# Single edits to a nanobody modelled against Hexamita inflata NADPH oxidoreductase

A tyrosine on a strand of NADPH oxidoreductase from Hexamita inflata offers a binder both an aromatic ring and a backbone open to hydrogen bonding. The binder examined at this site is a 126-residue nanobody. All structures and outcomes here are computed predictions rather than measurements, and real binding may differ.

Target sequence: MKTIIVLFHPAPDKSHRNALIQSHLQQLHNITYHIISQQPFDPIYEQTLLKQFDRIIFQYPLYNYNIPGIGKLYLDAVLDKKLFRNKWLRIIITTGQPRMFYKTKLIQTVFKSWECVSELCGFVFEDPFVLFGLQKESKIIELKKILKR

Starting nanobody sequence: QVQLVESGGGLVQAGDSLRLSCAASGRTSSINYMAWFRQAPGKEREFVAAIRWSDGSTYYADSVRGRFTISKDNAKNTVNLRMNSLKSEDTAIYYCAATNLIITSTEDFGGLFRYWGQGTQVTVSS

Predicted starting complex, target first:
């Protein structure tokens, strides 16, 4: 399954957890990585790029219980209700705090928002992946197994 | 914002060698691959060669393997294409291209390059 991972990070040099995920996943044969760290992008180019893939993954750190601002700008400009039919969508989220600091209901609210976006755009929504603070490479190996297919 | 400028094209005879250069400027620190593509009259643009910037790994289309060599000069942000044993079939406009994507398969290179030069003509006469 031809997969693109769009990583939203305003300061990629400062995110060890997202860099660790990238170092593992970019080894997979079917993965293309696209890093969005600056505001200016061409929505037409981005849409043309994303159409070439069967699965789109948005990866980002959770900032104030949401996607970073550059990610929101990207999604508002690039996602279109008709362009992504029969494509798979997955999200990869990293957090600064350990899992015990996050209530399941709160994390599920984030997932439900994405589920709604997925339905509006015609995606098949895959289960989200979260790497909480202090979680180690073993969780990323689980993710690698999921993305191998 | 990456600008690419090709140089070194021209008219040569079959069997000759030619060297193309491409200089990158602007926000070049994010470039992960530089490549050459070519387009002959009436044909679609085709991949020729690519180099991964991080480790210098090279990739070639079957039609040029063994005859063409891609190389880079990190200090000048340039990529070169040395073309040996040129054939009339090599006549084309040659384009330099760059991408900031991290790619693992060459099958899809053609659609994954964002920045393009204006092209330089290479004409190989018999």
């Amino acid at each position: 399954m031809k997969t693109i991972i769009v990583l939203f990070h305003p300061a990629p040099d400062k995110s060890h957890r997202n860099a660790l995920i990238q170092s593992h996943l970019q080894q997979l044969h079917n993965i293309t990585y696209h890093i969005i760290s600056q505001q200016p992008f061409d929505p037409i180019y981005e849409q043309t790029l994303l159409k070439q893939f069967d699965r789109i993954i948005f990866q980002y750190p959770l900032y104030n219980y949401n996607i970073p601002g550059i990610g929101k700008l990207y999604l508002d400009a690039v996602l279109d209700k008709k362009l992504f039919r029969n494509k798979w969508l997955r999200i990869i989220i990293t957090t600064g705090q350990p899992r015990m600091f996050y209530k399941t209901k709160l994390i599920q609210t984030v997932f439900k928002s994405w589920e709604c976006v997925s339905e509006l755009c015609g995606f098949v929504f895959e289960d989200p992946f979260v790497l909480f603070g202090l979680q180690k490479e073993s969780k990323i190996i689980e993710l690698k197994k999921i993305l191998k297919r | 914002q990456v600008q690419l400028v090709e140089s070194g094209g021209g008219l040569v005879q079959a069997g000759d060698s030619l060297r193309l250069s491409c200089a990158a400027s602007g926000r070049t620190s994010s470039i992960n691959y530089m490549a050459w593509f070519r387009q002959a009259p009436g044909k679609e643009r085709e991949f020729v060669a690519a180099i991964r910037w991080s480790d210098g790994s090279t990739y070639y289309a079957d039609s040029v393997r063994g005859r063409f060599t891609i190389s880079k000069d990190n200090a000048k942000n340039t990529v070169n294409l040395r073309m040996n044993s040129l054939k009339s079939e090599d006549t084309a406009i040659y384009y330099c291209a760059a991408t900031n994507l991290i790619i693992t398969s060459t099958e899809d290179f053609g659609g994954l390059f964002r920045y393009w030069g204006q092209g330089t003509q290479v004409t190989v006469s018999s």

Residues are numbered sequentially along each chain, not by an antibody scheme. The starting nanobody meets the target mainly through CDR3, while its CDR1 residue Arg27 reaches target Gln38. Each edit is made to the nanobody in the best design so far and judged against that design.

Design 1. Ser105→Thr, in CDR3, is predicted to leave binding about the same. Serine only grazes target loop residue His29, and so does threonine. The added methyl group finds no new partner, and the edit is not kept.

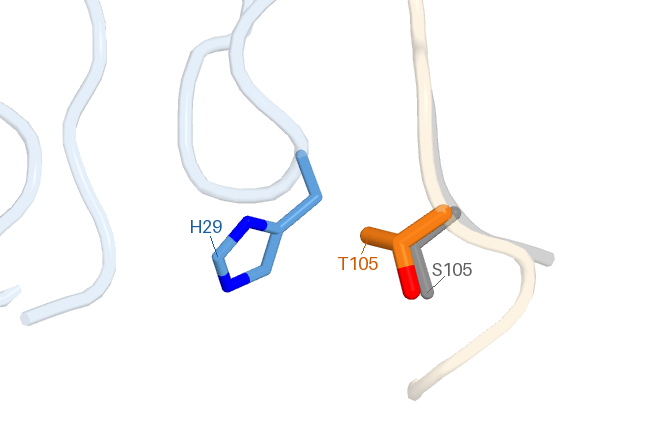
Ser105→Thr beside target His29, with the old side chain in gray, the new one in orange and the target in blue. In every panel, a dashed line is a polar contact in that particular model; a bond that most other predictions lack is treated as absent in the text.

Design 2. Leu112→Phe, in CDR3, is predicted to weaken binding greatly. Leucine rests against target Phe53, whereas the variant cannot be placed reliably on the target. Both side chains are hydrophobic, so the larger, rigid ring may simply be a poor fit. Leucine stays.

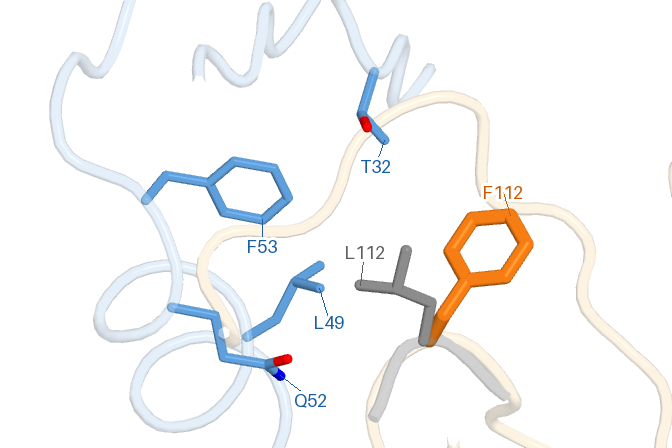
Leu112→Phe, laid onto the earlier design's pose, with target Thr32, Leu49, Gln52 and Phe53.

Design 3. The CDR3 edit Leu101→Ser is predicted to diminish binding sharply. Leucine lies across Thr32 and His34 of the target strand and Leu49 of a target helix. No dependable arrangement emerges with serine, which is probably too small and polar to cover this patch. The edit is dropped.

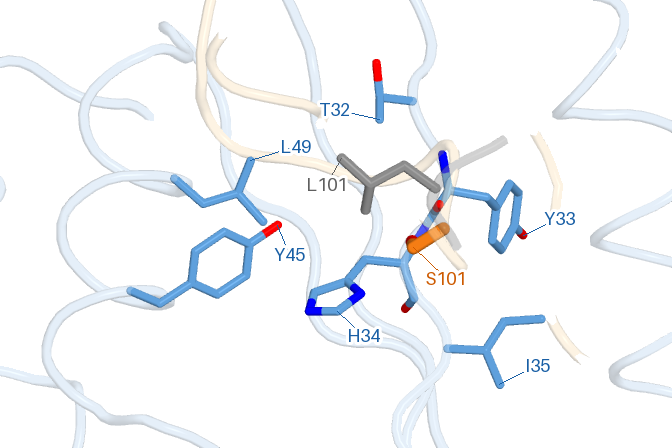
Leu101→Ser, superimposed on the earlier pose, with target Thr32, His34, Leu49 and their neighbours.

Design 4. Ile102→Leu, also in CDR3, is predicted to weaken binding. Isoleucine leans on target Tyr33, and their backbones are hydrogen bonded. With leucine, the nanobody's placement becomes uncertain. The side chains are isomers, so the loss may reflect shape: isoleucine branches next to the backbone and favors the extended form used in strand pairing. Leucine is not adopted.

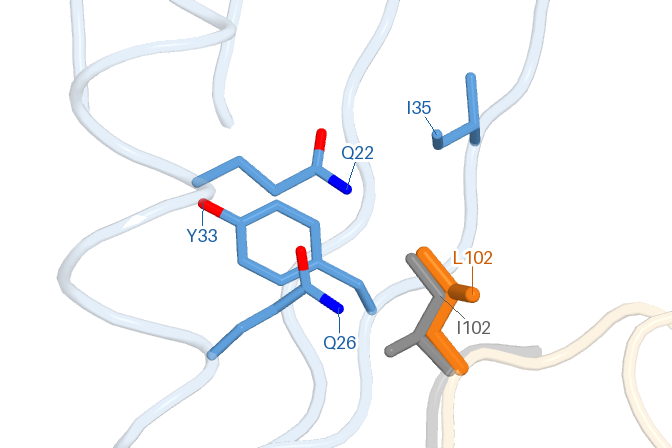
Ile102→Leu near target Gln22, Gln26, Tyr33 and Ile35.

Design 5. Leu112→Lys is predicted to diminish binding severely. Leucine's contact with target Phe53 is nonpolar, and the charged variant has no trustworthy pose to compare with it. Together with design 2, this suggests that the position needs both hydrophobicity and a shape like leucine's. The starting nanobody remains the best design so far.

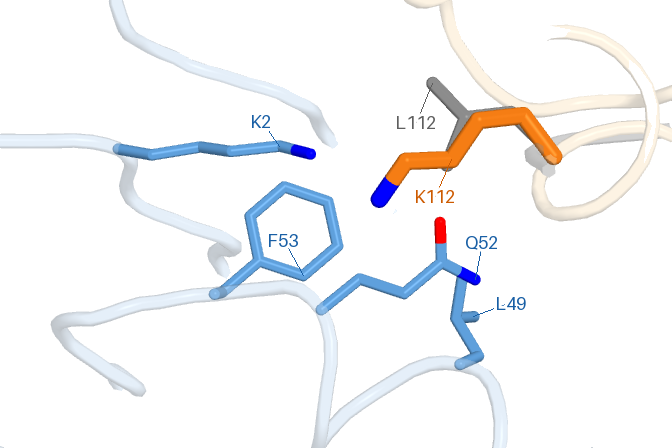
Leu112→Lys, overlaid on the earlier pose, with target Lys2, Leu49, Gln52 and Phe53.

Design 6. Gly111→Asn, in CDR3, is predicted to strengthen binding. The backbone here hydrogen bonds to target Gln52 both before and after the edit. The gains appear at nanobody Thr104, which now sits against target Gln26 and Ile31 and pairs its backbone with that of Ile31. Replacing a flexible glycine may steady the loop in a better-fitting shape. The edit is carried forward.

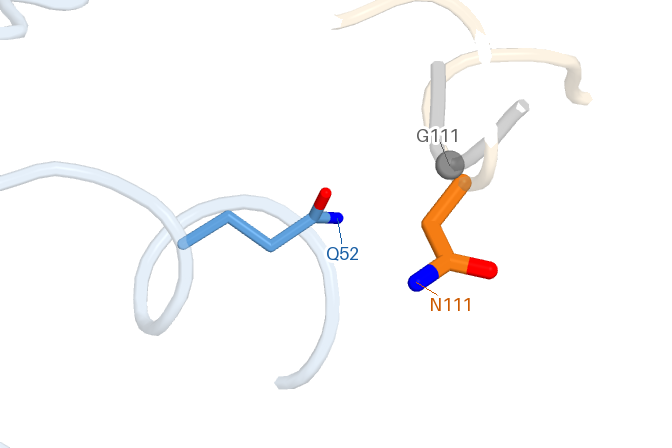
Gly111→Asn next to target Gln52.

Design 7. With Ser105→Asn, predicted binding is essentially unchanged. In the best design so far, serine touches and hydrogen bonds to target Asn30, while asparagine lies against target His29 instead. Nanobody Ile102 loses contact with target Gln26, and nanobody Thr104 loses its bond to the target's Asn30 backbone and its backbone pairing with Ile31. The contacts do not explain why these losses cost so little. Serine is retained.

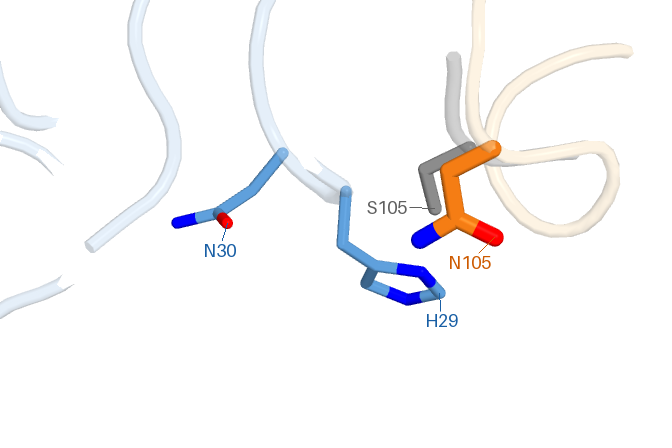
Ser105→Asn alongside target His29 and Asn30.

Design 8. In the nanobody's CDR1, Asn32→Gln is predicted to boost binding. Neither amide makes a lasting contact with the target, and elsewhere nanobody Ser105 loses its hold on target Asn30. Nothing in the contacts accounts for the gain, which may be indirect. This variant, carrying Asn32→Gln + Gly111→Asn, becomes the best design so far.

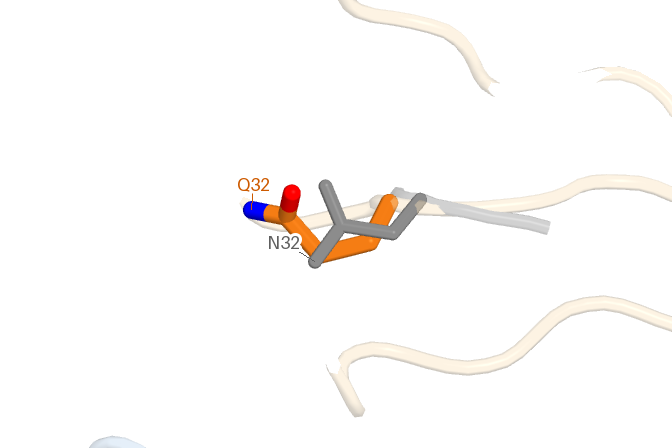
Asn32→Gln in the nanobody, with no target residue close enough to be drawn.

Design 9. Leu101→Ala is predicted to weaken binding by a wide margin. Leucine spans target Thr32, His34 and Leu49, and the alanine variant has no well-defined placement. Since nonpolar alanine fares poorly just as serine does, lost bulk is a likelier cause than polarity alone. Leucine is kept.

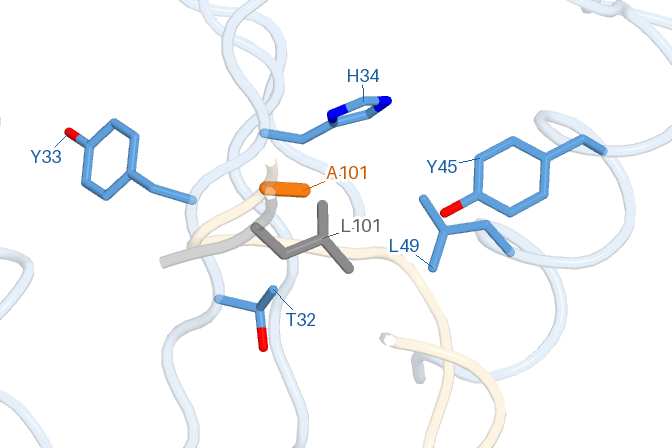
Leu101→Ala, laid onto the earlier pose, with target Thr32, Tyr33, His34, Tyr45 and Leu49.

Design 10. Ile102→Ser is predicted to diminish binding greatly. Isoleucine at this stage touches target Gln26 as well as Tyr33. Serine preserves the packing and backbone bond with Tyr33 but no longer reaches Gln26, and nanobody Thr104 loses its backbone pairing with target Ile31. Contact with Tyr33 thus appears insufficient without a side chain that extends to the helix. The edit is discarded.

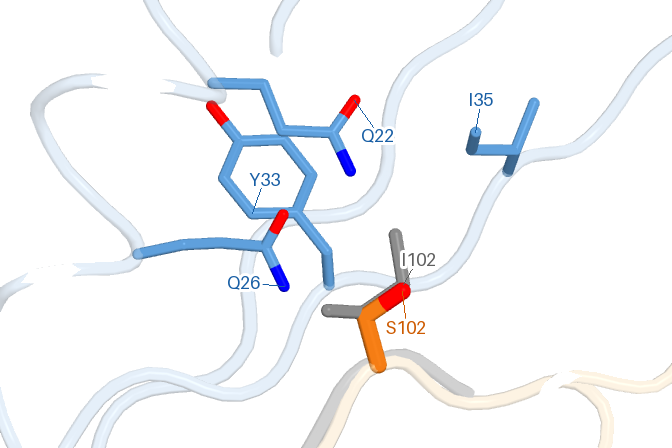
Ile102→Ser among target Gln22, Gln26, Tyr33 and Ile35.

Design 11. Near the end of CDR3, Arg114→Gly is predicted to weaken binding sharply. Arginine lies against target Tyr45, a helix residue that glycine hardly reaches. A new contact between nanobody Arg27 and target Gln39 does not compensate. The loss probably comes from uncovering the tyrosine, perhaps with some loosening of the loop. Arginine stays.

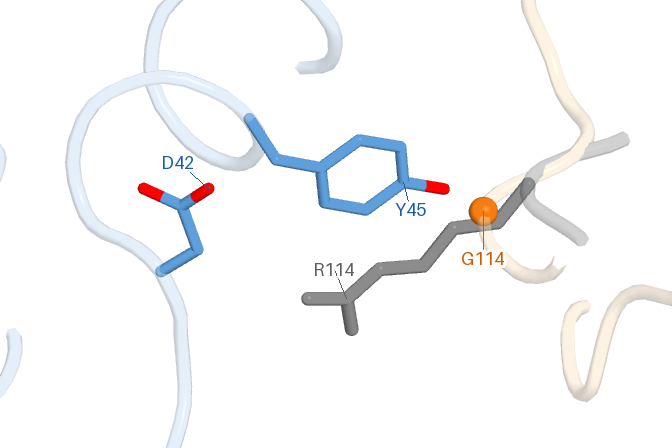
Arg114→Gly near target Asp42 and Tyr45.

Design 12. Arg114→Asn is predicted to diminish binding severely. The arginine contact with target Tyr45 gives way to a complex too uncertain to interpret. Like glycine, asparagine lacks arginine's length and positive charge, either of which could matter beside an aromatic ring and the nearby target Asp42. The edit is set aside.

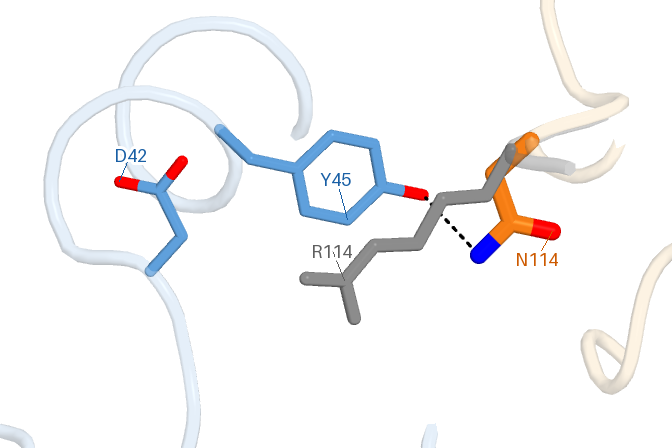
Arg114→Asn near target Asp42 and Tyr45.

Design 13. Thr104→Trp, in CDR3, is predicted to weaken binding. Threonine nestles against target Gln26 and Ile31 and hydrogen bonds to the target backbone at Leu28, Asn30 and Ile31. Tryptophan instead rests on target Gln27 and His29 and makes none of those bonds. This turn of the target seems to suit a small hydroxyl-bearing residue better than a bulky ring, and threonine remains.

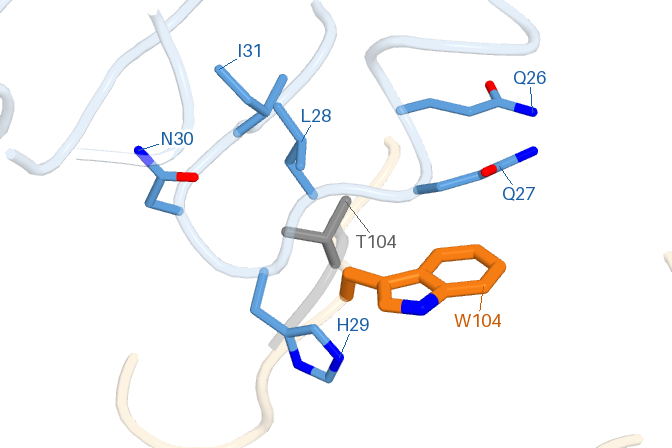
Thr104→Trp against the target stretch from Gln26 to Ile31.

Design 14. Ile102→Tyr is predicted to strengthen binding greatly. Tyrosine keeps the contact with target Gln26 and the backbone bond to target Tyr33, though it gives up packing against the latter. Nanobody Ser105 also gains hydrogen bonds to the side chain and backbone of target Asn30. A broad ring may cover Gln26 better than isoleucine, leucine or serine can, and may help seat the adjoining loop. The edit is carried forward.

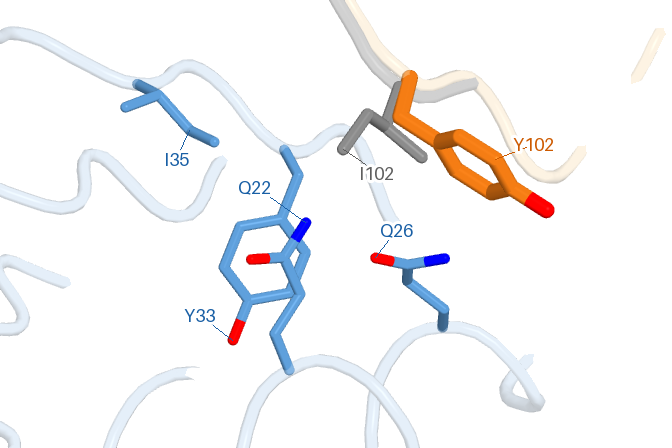
Ile102→Tyr among target Gln22, Gln26, Tyr33 and Ile35.

Design 15. The CDR3 edit Glu107→Ile is predicted to diminish binding. Glutamate hydrogen bonds to target His29, whereas isoleucine finds no consistent partner, and the bonds from nanobody Ser105 to target Asn30 disappear too. A hydrocarbon side chain cannot accept a hydrogen bond, which probably makes it a poor match for this polar loop. Glutamate is retained.

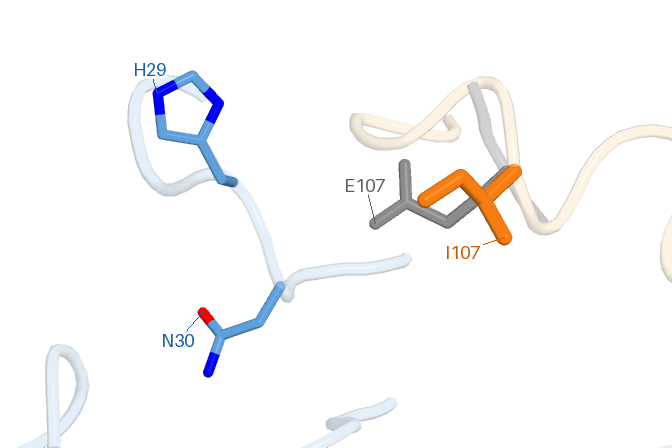
Glu107→Ile beside target His29 and Asn30.

The best design overall is design 14. Its edits, Asn32→Gln + Ile102→Tyr + Gly111→Asn, are together predicted to boost binding greatly over the start, and its interface is modelled with confidence.

Final nanobody sequence: QVQLVESGGGLVQAGDSLRLSCAASGRTSSIQYMAWFRQAPGKEREFVAAIRWSDGSTYYADSVRGRFTISKDNAKNTVNLRMNSLKSEDTAIYYCAATNLYITSTEDFGNLFRYWGQGTQVTVSS

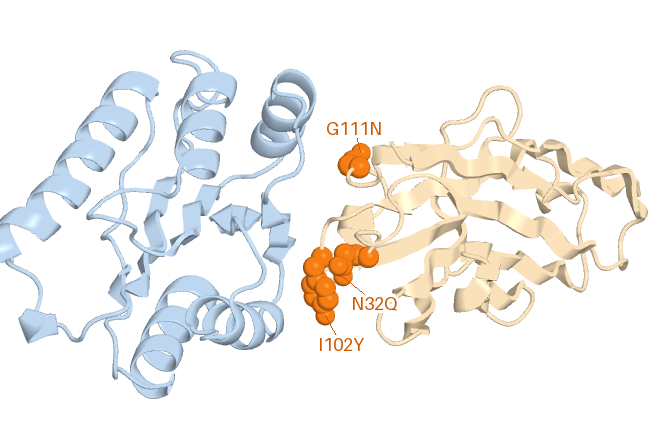
The final complex, with the target in pale blue, the nanobody in pale orange and the side chains from Asn32→Gln + Ile102→Tyr + Gly111→Asn as orange spheres.

The predictions favor a binder whose CDR3 pairs with the target backbone at Ile31 and Tyr33 and covers the surrounding surface with well-fitted side chains. Among the residues tried, they favor leucine at nanobody position 101 over target Thr32, His34 and Leu49, and tyrosine at 102 against target Gln26. They also favor leucine at 112 on target Phe53 and a long, cationic arginine at 114 on target Tyr45.

Along the target loop from Leu28 to Asn30, the predictions favor hydrogen-bonding partners, namely a compact threonine at nanobody position 104 and glutamate at 107. Position 105 tolerates serine, threonine or asparagine. Nanobody Asp108 forms a salt bridge with target Lys2, although no edit tests its importance. Nanobody Asn111 and Gln32 are also favored, apparently for indirect reasons.

The edits to avoid are those that shorten the side chain at nanobody positions 101, 102 or 114, put leucine at 102, bring a ring or a positive charge to 112, crowd 104 with a large aromatic, or make 107 hydrophobic.